Researcher: The surface this nanobody covers is a mostly helical face of a TetR/AcrR family transcriptional regulator from Pseudomonadota.

The target sequence is: MPMDQTNQPRKRPRQARSAATVANILEAAARILETTGPAGFTTNAVARVAGVSIGSLYQYFPTKEVITRELIARSNNELLVEIRKIASEGPPRNRLERILEAAVALQLRRPALARLLDQLEKQLPIVPDRDTNEALIAIITNCIQGAGFSCDPNVESLDVIAIVKSIVDAAGERDETDQLQLSIRVKRAVFGYLREPVSVQNNDWGRKQCAPLSGCHGLMTADGGGNVVAVG

The starting nanobody is: QVQLVETGGGLVQAGGSLRLSCAASGNIYGIFLMGWFRQAPGKQRELVAAILLSGNAFYADSVKGRFTISRDNTKGSVYLQMNSLKPEDTAVYYCAAWGWGSGGDVKDYWGRGTQVTVSS

Backbone model:
Amino acid sequence: MPMDQTNQPRKRPRQARSAATVANILEAAARILETTGPAGFTTNAVARVAGVSIGSLYQYFPTKEVITRELIARSNNELLVEIRKIASEGPPRNRLERILEAAVALQLRRPALARLLDQLEKQLPIVPDRDTNEALIAIITNCIQGAGFSCDPNVESLDVIAIVKSIVDAAGERDETDQLQLSIRVKRAVFGYLREPVSVQNNDWGRKQCAPLSGCHGLMTADGGGNVVAVG
Amino acid sequence: QVQLVETGGGLVQAGGSLRLSCAASGNIYGIFLMGWFRQAPGKQRELVAAILLSGNAFYADSVKGRFTISRDNTKGSVYLQMNSLKPEDTAVYYCAAWGWGSGGDVKDYWGRGTQVTVSS
């Protein structure tokens, strides 16, 4: 803030001071999670590390669950912003691949924090964010189409998101740090899924008979969604 | 490099409603808090409402129960629904946003404001 006409520091607006306090609290919570895990993550510990009174912390964050939700929101927003940037740049055919690389890079920037937030998110009541979900699905759908694949946003886009999340989360649980190798596996999984031809059969998921007929009875099934899949 | 543009101001009778919108453009990366301030003639700019990425919101006592803030993180937009308006709500309303800078500092951004006038 510039000095006023009397050469005295201007009093900062109350909300500007509040914004710095919110930022400090969130970063303190992130560092506590990274260093002590959930066991050390209490509102008293966060207030102490942030250098604020417990009353000031409760003014913004009544519970540690609210802090956790804000950290998750921060992480999701960082990804969405990067995905939007990628979706607006470069050749359309390359955008899906770049989005997959960005998801990996963001996971590996603070891997202990990312892993713990994923675990904590699973323990929280689901709070739908339909606008964010719809935006992500629309971007992913467009990028899949730009890569040359047909895409049903209610099936393929959701499956791609699930594949990426599952592989990235599993890698985090294994403490993987090699960005290139993880990116290769994520891309292999997603493009393998998208390139695999869909054989449309009129199958009943209620255990299609292996037409046990001519030749090979026990191993051939033809249920719609109910082909008996040999589990390897 | 964030620009904020407010819309939705105007003249309304006491007891009426008005909805303000603010759109952020440019590099909105890292914006974690958005809000509304107001400044009546001859008075200091004061907080009206603010909202975090998660949707956790804060209100000035004078507007609690009458105003509702919301945000769309995908658009970088923030909204203020103002119900049961009173003449004392007459002010220029400013959109504000706070984000993380590249050096880890907090940066603030402000719109040019939109006039709200509540007549008796």
């Amino acid at each position: 803030m510039p000095m006023d006409q009397t050469n005295q520091p201007r009093k900062r607006p109350r909300q500007a001071r509040s914004a710095a306090t919110v930022a400090n609290i969130l970063e303190a919570a992130a560092r506590i999670l990274e260093t002590t895990g959930p066991a050390g993550f209490t509102t008293n510990a966060v207030a102490r590390v942030a250098g604020v009174s417990i009353g000031s912390l409760y003014q913004y964050f009544p519970t540690k669950e609210v802090i956790t939700r804000e950290l998750i929101a921060r992480s999701n927003n960082e990804l969405l912003v990067e995905i939007r940037k990628i979706a607006s740049e470069g050749p359309p055919r390359n955008r899906l691949e770049r989005i997959l690389e960005a998801a990996v890079a963001l996971q590996l920037r603070r891997p202990a924090l990312a892993r713990l937030l994923d675990q904590l998110e699973k323990q929280l009541p689901i709070v739908p964010d339909r606008d964010t979900n719809e935006a992500l699905i629309a971007i992913i759908t467009n990028c899949i189409q730009g890569a040359g694949f047909s895409c049903d946003p209610n099936v393929e886009s959701l499956d791609v998101i699930a594949i990426v999340k599952s592989i990235v989360d599993a890698a985090g649980e294994r403490d993987e740090t090699d960005q290139l190798q993880l990116s290769i596996r994520v891309k292999r999984a997603v493009f393998g899924y998208l390139r695999e031809p869909v054989s449309v059969q009129n199958n009943d998921w209620g255990r299609k008979q292996c037409a046990p007929l001519s030749g090979c009875h026990g191993l051939m099934t033809a249920d719609g969604g109910g082909n008996v899949v040999a589990v390897g | 490099q964030v620009q904020l543009v407010e819309t939705g101001g105007g003249l309304v009778q006491a007891g009426g409603s008005l909805r303000l919108s603010c759109a952020a453009s440019g590099n909105i990366y890292g914006i974690f808090l958005m809000g509304w301030f107001r400044q009546a003639p001859g008075k200091q700019r004061e907080l009206v409402a603010a909202i975090l990425l998660s949707g956790n919101a804060f209100y000035a006592d004078s507007v609690k129960g009458r105003f509702t803030i919301s945000r769309d993180n995908t658009k970088g937009s923030v909204y203020l629904q103002m119900n049961s308006l009173k003449p004392e709500d007459t002010a220029v309303y400013y959109c504000a946003a706070w984000g993380w800078g590249s050096g880890g500092d907090v940066k603030d951004y402000w719109g040019r404001g939109t006039q709200v006038t509540v007549s008796s």

Numbering runs sequentially along each chain, without an antibody scheme. How do the two meet?

Modeller: The structures and outcomes here are all computed, and none is confirmed by experiment. The nanobody's CDR1, CDR3 and nearby framework cover the target helix bearing Q15, A19, V22 and A23. CDR2 lies across target Y60, F61 and the helical stretch from E70 to N77, while CDR1 also reaches target V81.

Researcher: What does S to V at position 54, in CDR2, do?

Modeller: The variant is predicted to bind worse. Binder S54 hydrogen bonds to target E70 through both backbone and side chain. Valine keeps the backbone bond and rests against R69 and E70, but has no hydroxyl to offer the carboxylate, which probably explains the cost. Binder Y29 also loses touch with target V81.

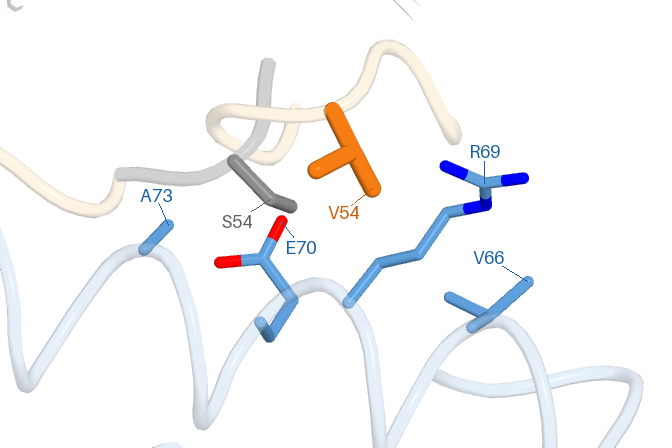
S to V at position 54 beside target R69 and E70, with the old side chain gray, the new one orange and target residues blue. In every panel, a dashed line is a polar contact in that particular model; the text goes by what most predictions agree on, which may be fewer bonds.

Researcher: And L to N at position 33, in CDR1?

Modeller: That is predicted to diminish binding sharply. Binder L33 sits against target A19, whereas the variant has no reliable placement. An alanine methyl offers an amide no hydrogen bond, so this spot likely needs a nonpolar partner.

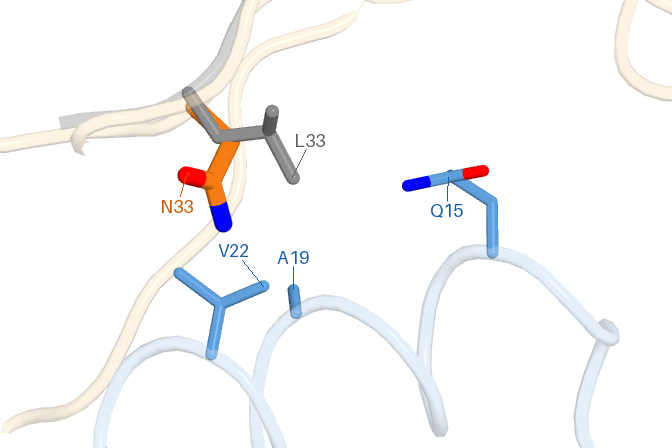
L to N at position 33, overlaid on the earlier pose, near target Q15, A19 and V22.

Researcher: What about S to N at position 54?

Modeller: It is a far poorer predicted binder, with no dependable pose to inspect. Asparagine can donate hydrogen bonds, so polarity alone seems insufficient. Serine's small size and short reach to target E70 may both matter.

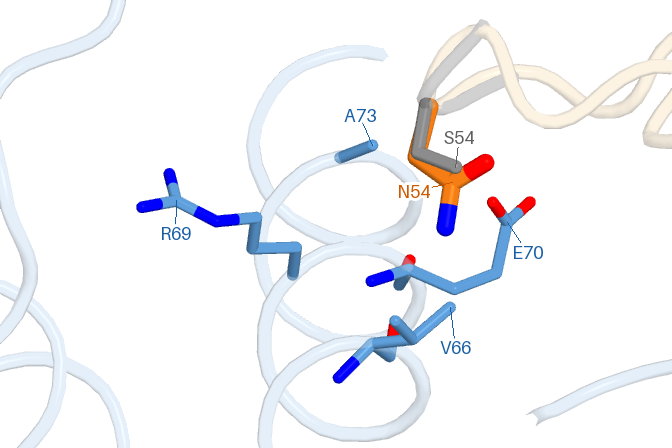
S to N at position 54, overlaid on the earlier pose, near target R69 and E70.

Researcher: How does Y to I at position 29, in CDR1, fare?

Modeller: The change is predicted to be about neutral. The binder shifts, but isoleucine leans on target V81 as tyrosine does, suggesting that this contact needs no aromatic ring. The starting sequence remains the best design so far.

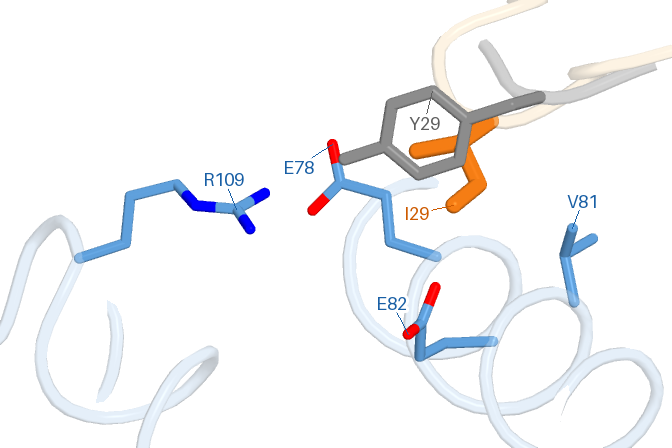
Y to I at position 29, with target V81 and E82.

Researcher: Suppose L to Y at position 52 comes with S to D at position 54, both in CDR2.

Modeller: The pair is predicted to bind much more weakly. Binder L52 normally nestles against target F61 and E70, and the variant cannot be placed with confidence. Tyrosine may crowd that space, and aspartate would put a negative charge beside E70, but their effects cannot be separated.

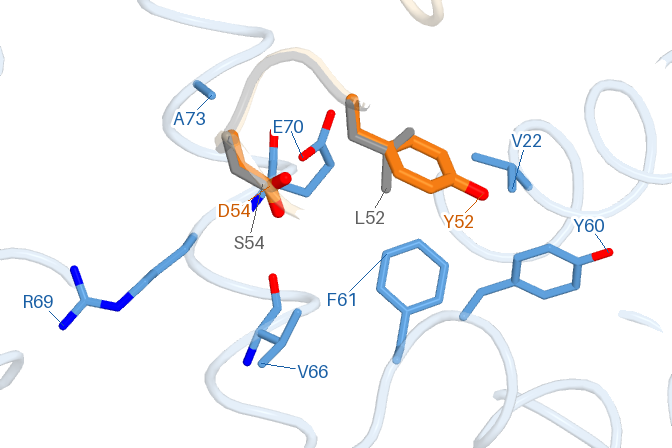
L to Y at position 52 and S to D at position 54, overlaid on the earlier pose, near target F61 and E70.

Researcher: What of S to L at position 54 with F to L at position 58, also in CDR2?

Modeller: Together they are predicted to be strongly deleterious, and no trustworthy pose emerges. They remove the hydroxyl that bonds to target E70 and the ring that lies against target Y60. Either loss could contribute.

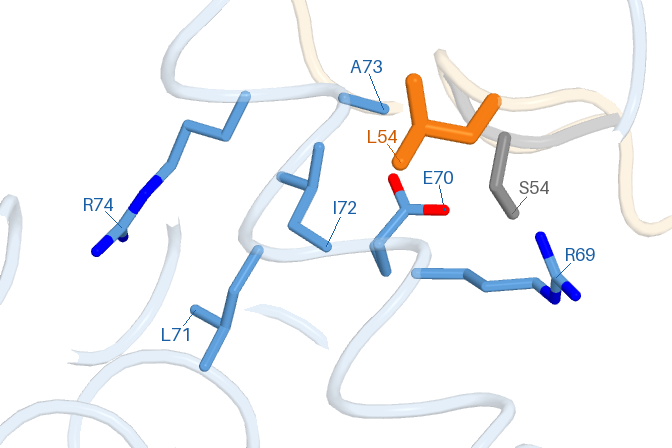
S to L at position 54, overlaid on the earlier pose, near target R69, E70 and A73.

Researcher: And L to Q at position 53, in the same loop?

Modeller: This variant is predicted to bind more weakly. Binder L53 lies along target A73, R74 and N77, with its backbone bonded to E70. Glutamine only grazes E70, A73 and N77, and the backbone bond disappears. The binder shifts, taking its F32 off target A23 and moving its Y29 from target V81 to L80 and A135. A polar tip seems a poor substitute for leucine's hydrophobic bulk.

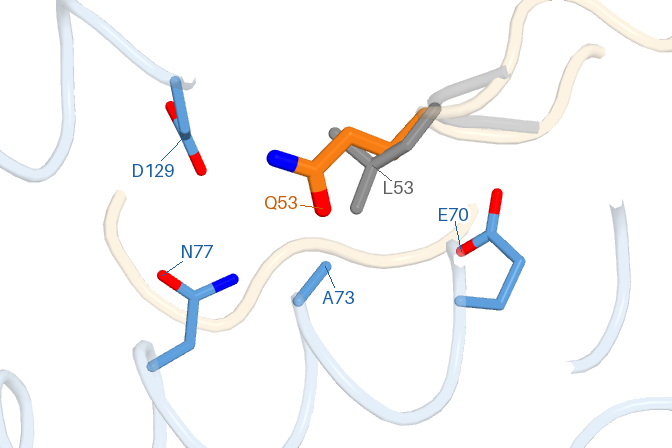
L to Q at position 53, with the old binder overlaid on the new pose, near target E70, A73 and N77.

Researcher: What happens with I to V at position 31, in CDR1, plus F to D at position 58?

Modeller: The result is a much poorer predicted binder, whose placement is uncertain. Binder I31 only brushes target N77, while F58 rests on target Y60. Trading that ring for a charge is the more obvious chemical liability, though neither change is isolated.

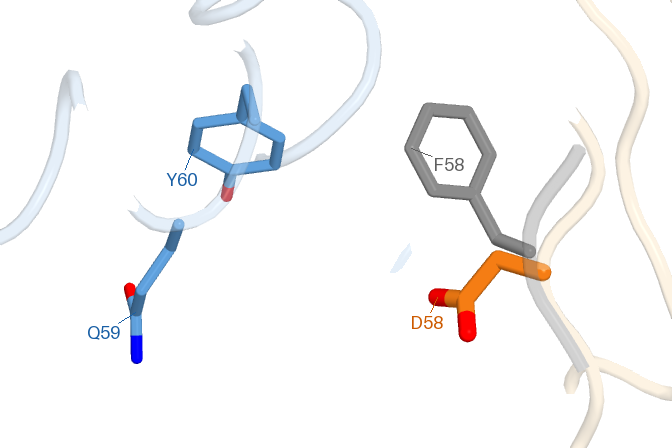
F to D at position 58, with target Q59 and Y60.

Researcher: How about L to V at position 53?

Modeller: It is predicted to bind worse, so the starting sequence still stands. In a shifted pose, valine retains target A73 and N77 but loses R74 and the backbone bond to E70, although binder W100 now reaches R74. Taken with glutamine, this suggests that the position needs length as well as hydrophobicity.

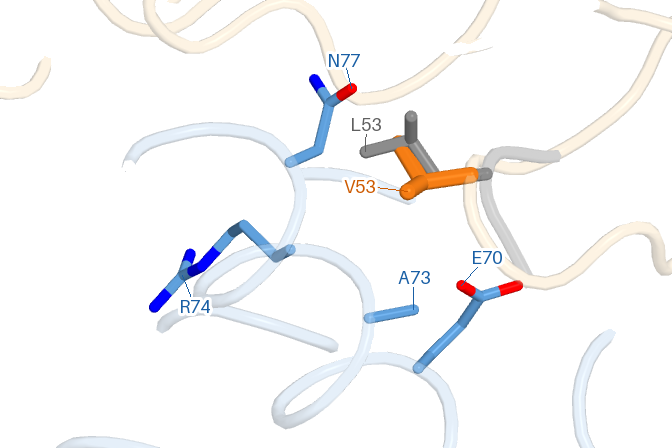
L to V at position 53, with target E70, A73, R74 and N77.

Researcher: What about N to H at position 56, in CDR2, with W to Y at position 100, in CDR3?

Modeller: The pair is predicted to boost binding, and both changes carry forward into the best design so far. Binder H56 keeps asparagine's hydrogen bond to the backbone of target Y60 and adds contact with P62 and V66. Binder Y100 covers target A23 as tryptophan does. The histidine ring's extra packing is a plausible reason, but the gain belongs to the pair.

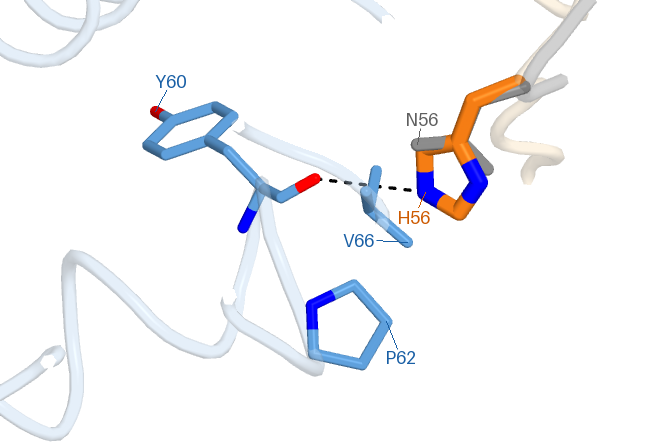
N to H at position 56, with target Y60, P62 and V66.

Researcher: On that background, what do L to D at position 33 and L to D at position 53 do?

Modeller: They are predicted to diminish binding greatly, leaving no credible pose. The leucines cover target A19 and the patch around A73. Burying carboxylates there is probably costly, and target E70 may also repel binder D53. Both leucines stay.

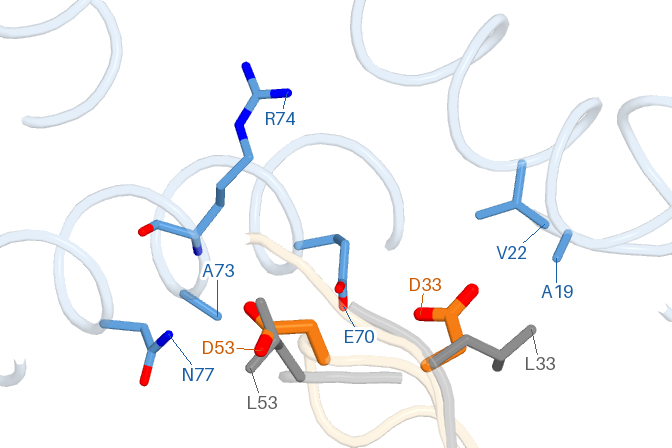
L to D at positions 33 and 53, overlaid on the earlier pose, near target A19, E70 and A73.

Researcher: And Y to K at position 29?

Modeller: This variant is predicted to bind more tightly and becomes the best design so far. Lysine preserves the contact with target V81 and adds a salt bridge to E82. Its hydrocarbon stem and charged tip seem suited to a nonpolar residue beside an acid. In the framework, binder F37 gains contact with target P13, and binder T74 with target L80.

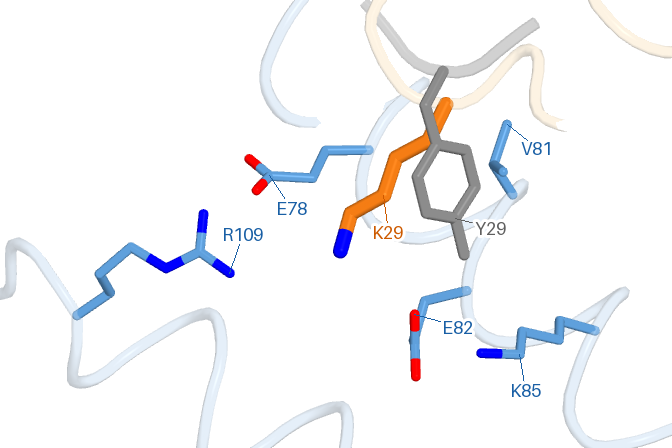
Y to K at position 29, with target V81, E82 and R109.

Researcher: What does F to Y at position 58 do?

Modeller: It is predicted to be beneficial, and Y58 joins the best design so far. The ring still lies against target Y60, while the added hydroxyl can reach that residue's backbone, where a hydrogen bond appears. As the pose adjusts, binder H56 gives up its own bond to that backbone, binder F37 leaves target P13, and binder D108 loses a salt bridge to target R12. Packing and bonding through one side chain apparently outweigh those losses.

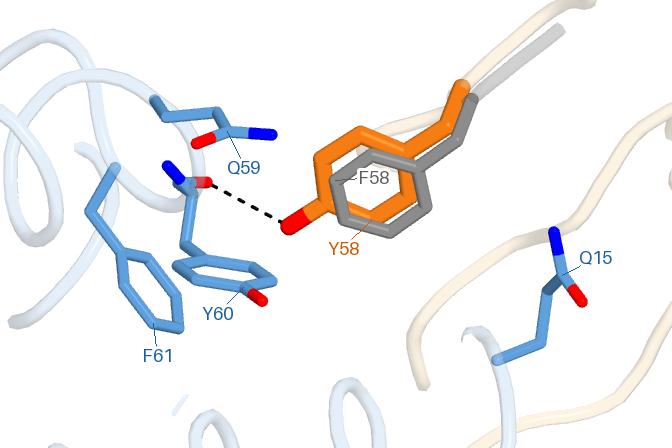
F to Y at position 58, with target Q59, Y60 and F61.

Researcher: And Y to L at position 58?

Modeller: That is predicted to bind worse, so tyrosine stays. Leucine still touches target Y60, but its side chain cannot hydrogen bond. The pose shifts and binder H56 regains its bond to the Y60 backbone, seemingly too little to replace the ring and hydroxyl.

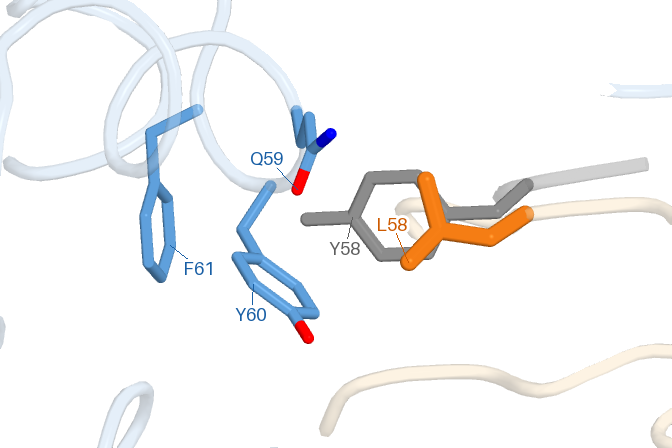
Y to L at position 58, with target Q59, Y60 and F61.

Researcher: Which design comes out best overall?

Modeller: The one carrying K29, H56, Y58 and Y100, which is predicted to bind far better than the start and has a confidently modelled interface.

Its sequence is: QVQLVETGGGLVQAGGSLRLSCAASGNIKGIFLMGWFRQAPGKQRELVAAILLSGHAYYADSVKGRFTISRDNTKGSVYLQMNSLKPEDTAVYYCAAWGYGSGGDVKDYWGRGTQVTVSS

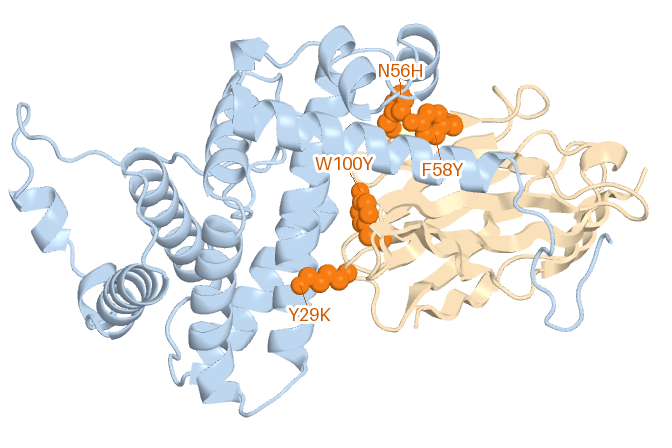
The whole final complex, with the target pale blue, the binder pale orange and side chains that differ from the start as orange spheres.

Researcher: So what does this target want from a binder?

Modeller: The predictions favor a closely fitted CDR2: leucine at 52 against target F61 and E70, leucine's nonpolar reach at 53 along A73, R74 and N77, and a small hydroxyl at 54 for E70. At binder position 58 they favor a ring that also hydrogen bonds to target Y60. Binder H56 and Y100 are supported only as a pair.

Across target A19 to A23, the modelled cover is nonpolar or aromatic, supplied by binder F32, L33, W98, Y100 and V106. Lysine is preferred at binder position 29, though its salt bridge is an uncertain explanation: in the final model it touches target V81 and lies near the positive R109, with no bridge to E82.

The predictions argue against polar or acidic replacements for the leucines at 33 and 53, a shorter side chain at 53, larger residues at 54, and giving up the ring at 58.